# Mutating a minibinder against a Flavihumifer lipocalin-like protein

The target is a lipocalin-like domain-containing protein from Flavihumibacter.

Target sequence: MNIKRNLLTAAILISVKLASAQDCKLHRTTDDFSGKPKVTTGFIEFDNAQLTIDATGREIDYFFVIRNRAANCIGDQSEALFQFAGVKTKIELRNTGGDNCNGFFHILMKGGQYTPAAVQKLSKMKVASITFTDRYGKKTIVELSPEQQDILLKASDCIAKEAKTLER

Starting minibinder, 63 residues: NLKFIKAIARALVVDTDGNEEYKEYQVSVLGEATDENVFLEVAKIAGRVKLTILEFEVLAVLN

The two are predicted to dock like this:
């Protein structure tokens, strides 16, 4: 029946929109704590760390799990230095999560009417490396391959765009 | 397409003074509810504590 073909065409168009979200690997759910809509990248793998980027409401959280041979004791003054590819620009962000020796590092950024400034930079520039300094001064360097730089750039851009839809 | 799995986890939480407390956490895990994935989701909401997941139970698969 010709009507069924038109419905199939509409379903294909919807699938293309969902495929674009799948290209960013974004997944939508309801946040267990707040009951608000949440989007997540899921875990993005680097050689010695994992990352999720989550957005709920006007908040964006970069959650890193630092994985190396020694424990990483993260505290209030622990820092992540982001160095961008091909330029001298860098940003330094502090842990916003609790103390731990599991290598858990949170960068929770609250936006008002606009995307947080650090997220704007992360959505526009490729990150070549991230240096984590734990509370004892121990440094862990996460070097990103060209492919990993592209993945992080796209994930940041996608989260920044999708977070705007949650604000409404 | 990966789905979220709602789980409830029982955890042993040790504060910075060494006090132990048993807590339950409800989390939504993307893809598969494994020991590691549940631990990582609880870690996202756990505060300044040492965290050990003792067990977890799947409550639902979400769409």
């Amino acid at each position: 029946m010709n009507i069924k073909r038109n419905l199939l065409t509409a379903a294909i168009l919807i699938s293309v929109k969902l495929a674009s979200a799948q290209d960013c690997k974004l997944h939508r759910t309801t946040d267990d704590f707040s009951g608000k809509p949440k989007v997540t990248t899921g875990f993005i793998e680097f050689d010695n760390a994992q990352l999720t980027i989550d957005a709920t409401g006007r908040e964006i959280d970069y959650f890193f799990v630092i994985r190396n041979r020694a424990a990483n004791c993260i505290g209030d003054q622990s820092e992540a230095l982001f160095q961008f590819a091909g330029v001298k620009t860098k940003i330094e962000l502090r842990n916003t999560g609790g103390d731990n020796c599991n290598g858990f590092f949170h960068i929770l950024m609250k936006g008002g009417q606009y995307t947080p400034a650090a997220v704007q930079k992360l959505s526009k520039m490729k990150v070549a490396s991230i240096t984590f300094t734990d509370r004892y001064g121990k440094k862990t360097i996460v070097e990103l391959s060209p492919e990993q730089q592209d993945i992080l750039l796209k994930a940041s851009d996608c989260i920044a765009k999708e977070a705007k839809t949650l604000e409404r | 397409n990966l789905k979220f799995i709602k789980a409830i986890a029982r955890a042993l939480v040790v504060d910075t003074d060494g006090n132990e407390e048993y807590k339950e956490y409800q989390v939504s895990v993307l893809g598969e509810a494994t020991d590691e994935n549940v631990f990582l989701e609880v870690a996202k909401i756990a505060g300044r504590v040492k965290l050990t997941i003792l067990e977890f139970e799947v409550l639902a698969v979400l769409n």

None of these binders has been made or assayed, so every structure and outcome is a prediction.

## The site

The binder's first helix lies across strands of the target. Its Phe39, Leu40 and Ala43 gather around target Phe104, with Leu40 also reaching target Phe43 and Val65. Around this hydrophobic patch, binder Glu36, Lys44 and Arg48 form salt bridges with target Arg67, Asp54 and Asp76, respectively. In a second patch, binder Leu2, Phe4 and Leu30 meet target His27, while binder Lys6 and Ser28 engage target Asp32.

Each trial mutates the parent sequence, meaning the best design so far, and is compared with it.

## Trial 1: Asn1His, Gln26Tyr, Leu30Tyr and Arg48His

Computed binding goes down with these four mutations, and the variant has no reliable pose. In the parent sequence, Asn1 and Gln26 make little or no contact, Leu30 rests on target His27, and Arg48 pairs with target Asp76. Histidine, shorter and mostly neutral, would probably lose that salt bridge, but its effect cannot be separated from the others.

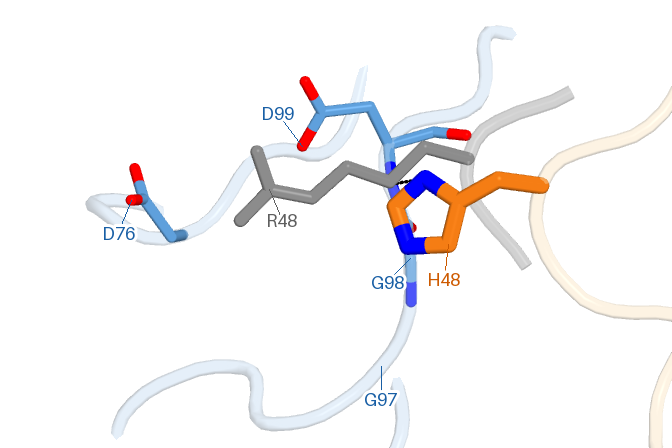
Arg48His near target Asp76, Gly98 and Asp99, with the old side chain gray, the new one orange and target residues blue. Each close-up shows one of several predicted models, with close polar atoms joined by dashes; the discussion ignores those that don't recur across predictions.

## Trial 2: Leu40Tyr

Leu40Tyr lowers computed binding. The helix leucine sits among target Phe43, Val65 and Phe104, whereas the tyrosine variant cannot be placed with confidence. A larger ring with a polar hydroxyl may fit this hydrophobic patch poorly.

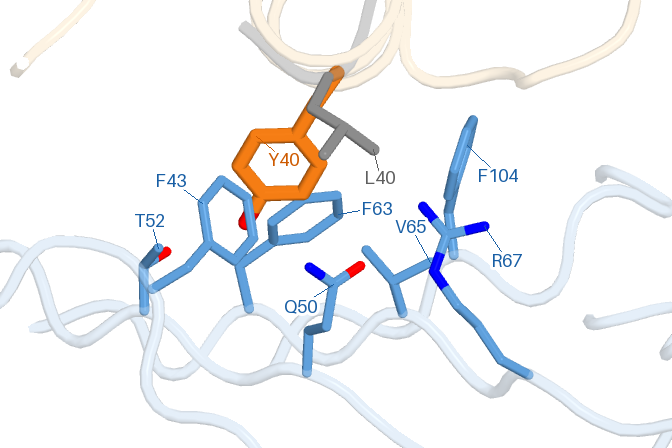
Leu40Tyr laid onto the earlier pose, among target Phe43, Val65 and Phe104.

## Trial 3: Lys6Ala, Val27His, Glu36Ser and Leu40Asp

Together these mutations bring computed binding down, leaving the pose uncertain. Binder Val27 only grazes target Asp32, but replacing Lys6 and Glu36 removes the charges that pair with target Asp32 and Arg67. Binder Asp40 would also put a carboxylate into the hydrophobic patch. Any of these could contribute.

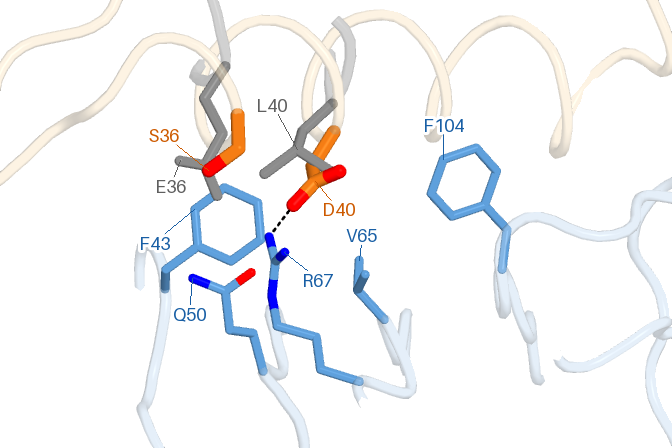
Leu40Asp and Glu36Ser with target Phe43, Val65, Arg67 and Phe104.

## Trial 4: Glu21Ser

With Glu21Ser, computed binding goes up sharply. Neither side chain at this second-strand position holds a contact with the target, so the effect appears indirect. The pose shifts: binder Arg48 gains a salt bridge to target Glu59, binder Lys50 pairs with target Asp76, and binder Thr52 hydrogen-bonds to the backbone of target Asp99. Binder Lys44 and Arg48 give up packing against target His106 and Gly98, respectively.

The new polar contacts may account for the gain, though they do not tell us why serine moves the pose. Glu21Ser joins the parent sequence.

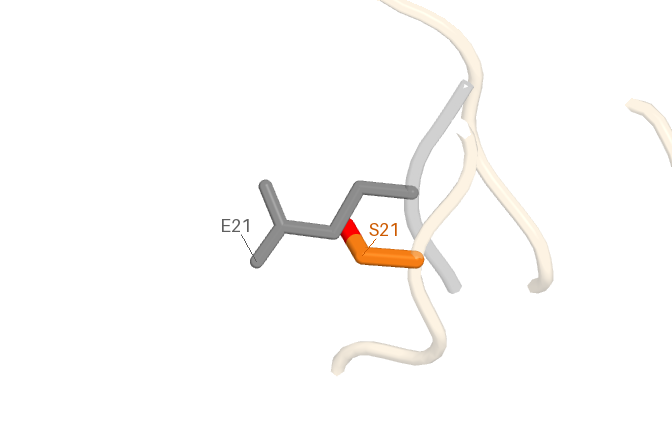
Glu21Ser, with the old binder laid onto the new pose.

## Trial 5: Ala60Glu

Ala60Glu sends computed binding far down. This third-strand position has no stable target contact before or after. Nevertheless the binder moves, and its Lys6, Arg48 and Lys50 lose their salt bridges to target Asp32, Glu59 and Asp76. The added charge seems to act indirectly.

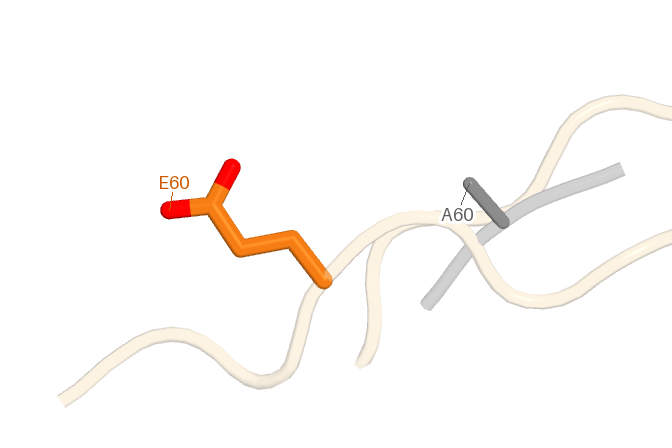
Ala60Glu, with the old binder superimposed on the new pose.

## Trial 6: Lys23Gln

Computed binding falls steeply with Lys23Gln. Neither residue engages the target from this place on the second strand, yet all three polar contacts gained in trial 4 disappear. Their loss may explain the drop, but its link to position 23 is unclear.

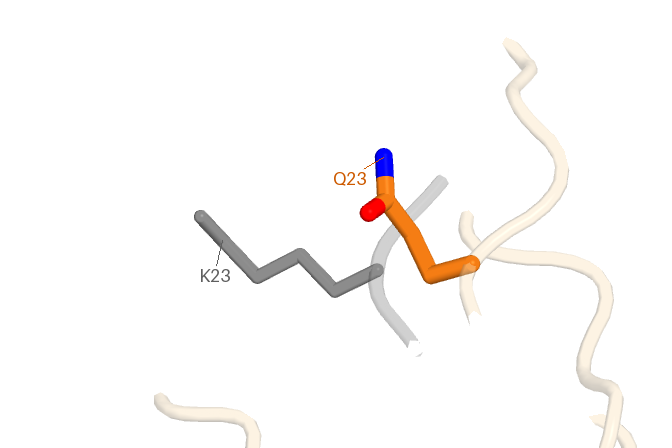
Lys23Gln on the binder.

## Trial 7: Phe4Tyr

Phe4Tyr causes a large drop in computed binding. From the first strand, the phenylalanine lies against target His27, Arg28, Thr29 and Thr40; with tyrosine, no dependable pose emerges. The only addition is a hydroxyl, which suggests that the ring tip has little room or no suitable polar partner.

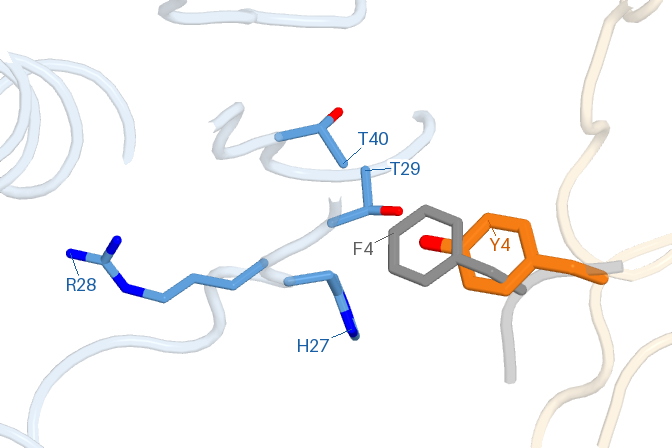
Phe4Tyr laid onto the earlier pose, beside target His27, Arg28, Thr29 and Thr40.

## Trial 8: Ser28Thr

Computed binding goes down a long way with Ser28Thr. This second-strand serine makes both backbone and side-chain hydrogen bonds with target Asp32. Threonine keeps the hydroxyl but adds a methyl group that might disturb that geometry, although the variant's pose is too uncertain to tell.

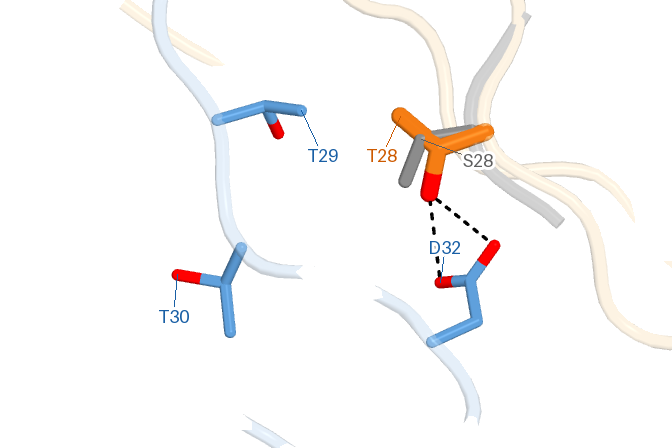
Ser28Thr beside target Thr29, Thr30 and Asp32.

## Trial 9: Ile53Leu

Ile53Leu greatly reduces computed binding. Neither isomer makes lasting contact with the target, but neighboring binder Thr52 loses its hydrogen bond and packing with target Asp99, and binder Lys6 parts from target Asp32. Beta-branched isoleucine favors strands, so it may help hold the binder's third strand in position.

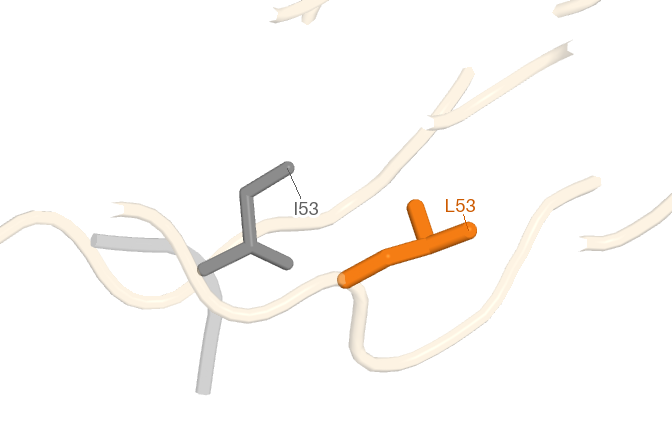
Ile53Leu, with the old binder laid onto the new pose.

## Trial 10: Arg48Leu

A large fall in computed binding follows Arg48Leu. In the parent sequence, the arginine bridges to target Asp31 and Glu59 and lies against target Leu108. Leucine merely brushes target Asp99, Asn100 and Asn102 in a shifted pose, where binder Leu40 also leaves target Phe104. Arginine's reach and positive charge probably suit these acidic partners.

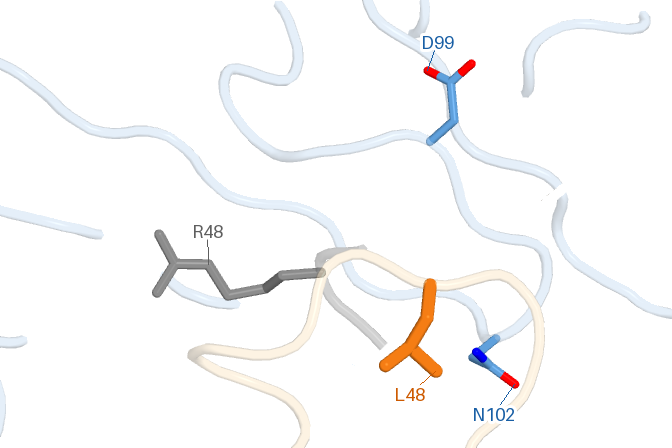
Arg48Leu near target Asp99 and Asn102, with the old binder laid onto the new pose.

## Trial 11: Leu30Thr

Leu30Thr takes computed binding down. The second-strand leucine touches target His27, and the shorter, more polar threonine does not maintain that contact, a likely reason for the decline. Elsewhere, binder Lys44 loses packing against target Thr52 and approaches the like charge of target Lys38.

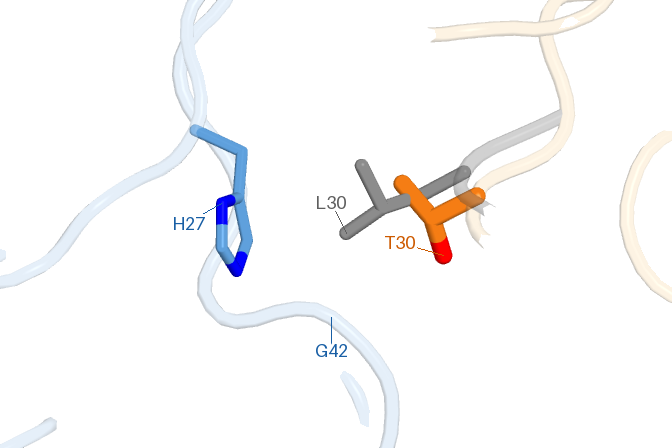
Leu30Thr with target His27 and Gly42.

## Trial 12: Leu30Tyr

Computed binding drops sharply with Leu30Tyr alone. Leucine's contact with target His27 gives way to a complex with no trustworthy arrangement. Taken with the threonine result, this suggests that a medium-sized hydrophobic side chain suits the position in this parent sequence.

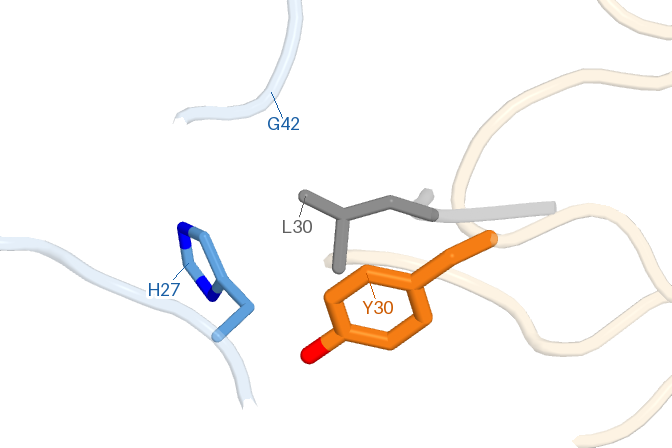
Leu30Tyr laid onto the earlier pose, near target His27 and Gly42.

## Trial 13: Lys6Ile, Asp17Glu, Gln26Glu and Ile45Ala

This combination drives computed binding far down, and its pose is unresolved. It removes the lysine that pairs with target Asp32 and the isoleucine that rests on target Phe33. Binder Asp17 has no regular partner on the target, while Gln26 lightly touches target Asp32, where a glutamate might be repelled. No single cause is isolated.

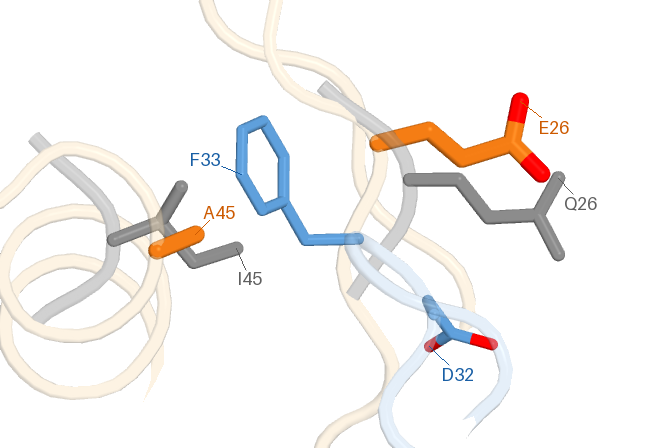
Ile45Ala and Gln26Glu laid onto the earlier pose, with target Asp32 and Phe33.

## Trial 14: Phe39Leu

Phe39Leu lowers computed binding by a wide margin. The helix phenylalanine covers target Asn102 and Phe104, and leucine holds neither. The pose shifts and the polar contacts gained in trial 4 are lost, so the broad aromatic ring may help seat the whole helix.

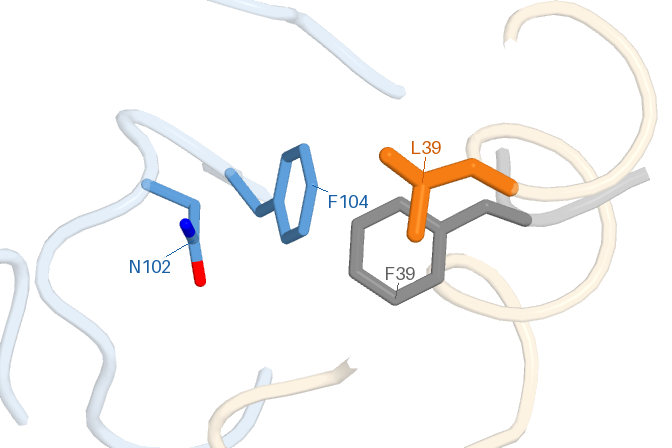
Phe39Leu with target Asn102 and Phe104.

## Trial 15: Leu30Tyr, Lys44Tyr, Gly47Thr and Thr52Leu

Computed binding goes down with this set, although every new side chain finds a partner. Binder Tyr30 hydrogen-bonds to target His27, so tyrosine can be accommodated there in some settings. Binder Tyr44 hydrogen-bonds to target Asp61, and binder Thr47 to target Gly98 and His106.

In exchange, position 44 loses its salt bridge to target Asp54, and position 52 trades its hydrogen bond with target Asp99 for packing against target Asn100. Binder Lys50 also leaves target Asp76. These losses may outweigh the gains: new contacts need not mean a better design.

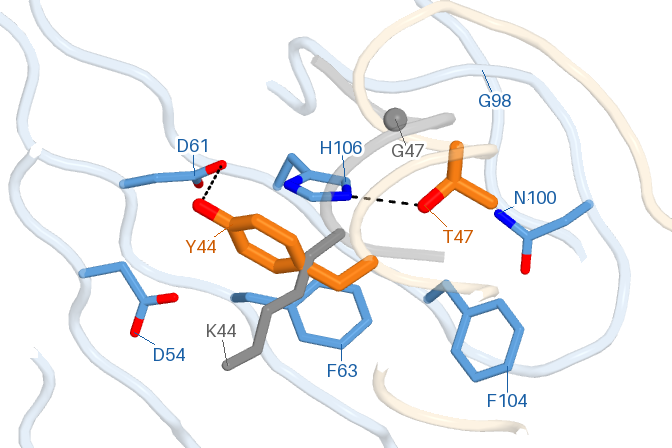
Lys44Tyr and Gly47Thr among target Asp54, Asp61, Phe63, Gly98, Phe104 and His106.

## Trial 16: Leu2Tyr

With Leu2Tyr, computed binding goes down heavily. The loop leucine leans on target His27, and the variant has no well-defined placement. The bulkier ring may be hard to fit where binder Phe4 and Leu30 share the same histidine.

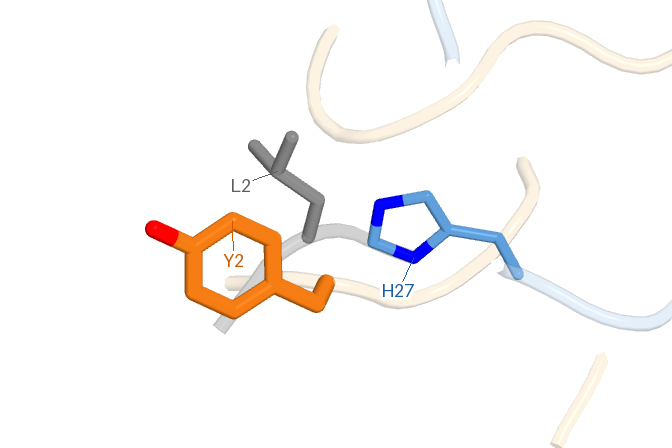
Leu2Tyr beside target His27.

## Trial 17: Lys6Ile, Glu20Arg, Ala43Gly and Ile45Ala

Computed binding goes up with these mutations, and all four enter the parent sequence. Their own contacts do not explain the gain. Binder Ile6 loses the salt bridge to target Asp32, Ala45 loses the packing against target Phe33, and Arg20, like the glutamate before it, has no stable contact. Binder Gly43 only skims target Phe104, where alanine packs.

Elsewhere, binder Glu36 switches from target Arg67 to Arg69, which binder Phe39 now also touches, while binder Lys50 loses its bridge to target Asp76. Smaller side chains may let the helix settle differently, but no mutation can take the credit alone. Lys6Ile and Ile45Ala also occur in trial 13, showing how much the accompanying mutations matter.

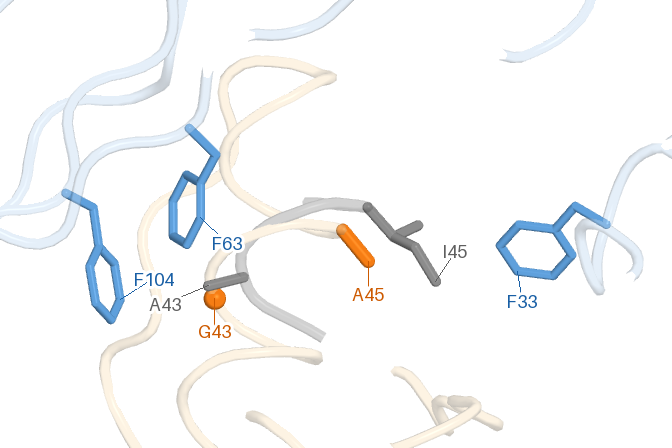
Ala43Gly and Ile45Ala with target Phe33, Phe63 and Phe104.

## Trial 18: Glu36Asp

Glu36Asp leaves computed binding essentially unchanged. Both acids form a salt bridge with target Arg69, suggesting that this pairing tolerates a shorter side chain. The parent sequence keeps glutamate.

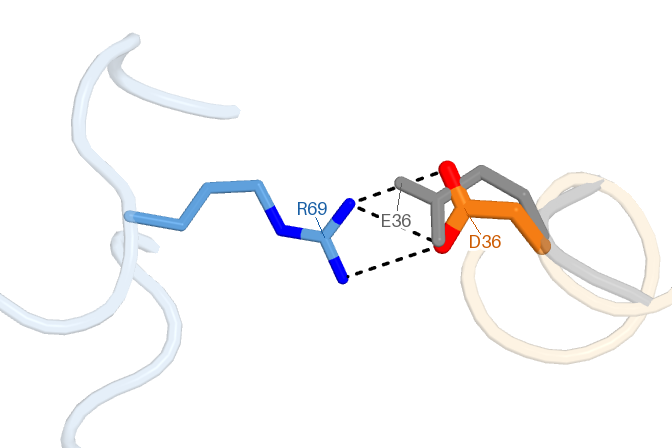
Glu36Asp with target Arg69.

## The resulting design

The best design comes from trial 17 and carries Lys6Ile, Glu20Arg, Glu21Ser, Ala43Gly and Ile45Ala. Its computed binding is far above that of the start, and its interface is predicted with confidence.

Final sequence: NLKFIIAIARALVVDTDGNRSYKEYQVSVLGEATDENVFLEVGKAAGRVKLTILEFEVLAVLN

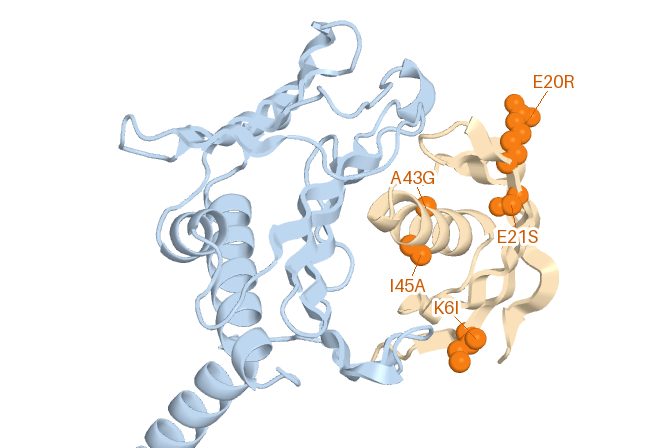
The final complex, with the target pale blue, the binder pale orange and side chains that differ from the start as orange spheres.

## What this target wants from a binder

The predictions favor a helix with a hydrophobic center: aromatic Phe39 against target Phe104, and aliphatic Leu40 among target Phe43, Val65 and Phe104. Around it they favor complementary charges, with an acid at binder position 36 for target Arg69, Lys44 for target Asp54, and Arg48 for target Glu59. Binder Gly47, Lys50 and Thr52 add hydrogen bonds to the backbone of the target loop from Thr96 to Asp99. At target His27, the preferred partners are binder Phe4 and Leu30.

The predictions argue against single tyrosine substitutions at binder positions 2, 4, 30 and 40, and against leucine at 39 or 48. Even the conservative Ser28Thr and Ile53Leu are costly. Positions off the interface deserve equal care, since mutations at binder positions 21, 23 and 60 all move computed binding strongly without a stable target contact of their own.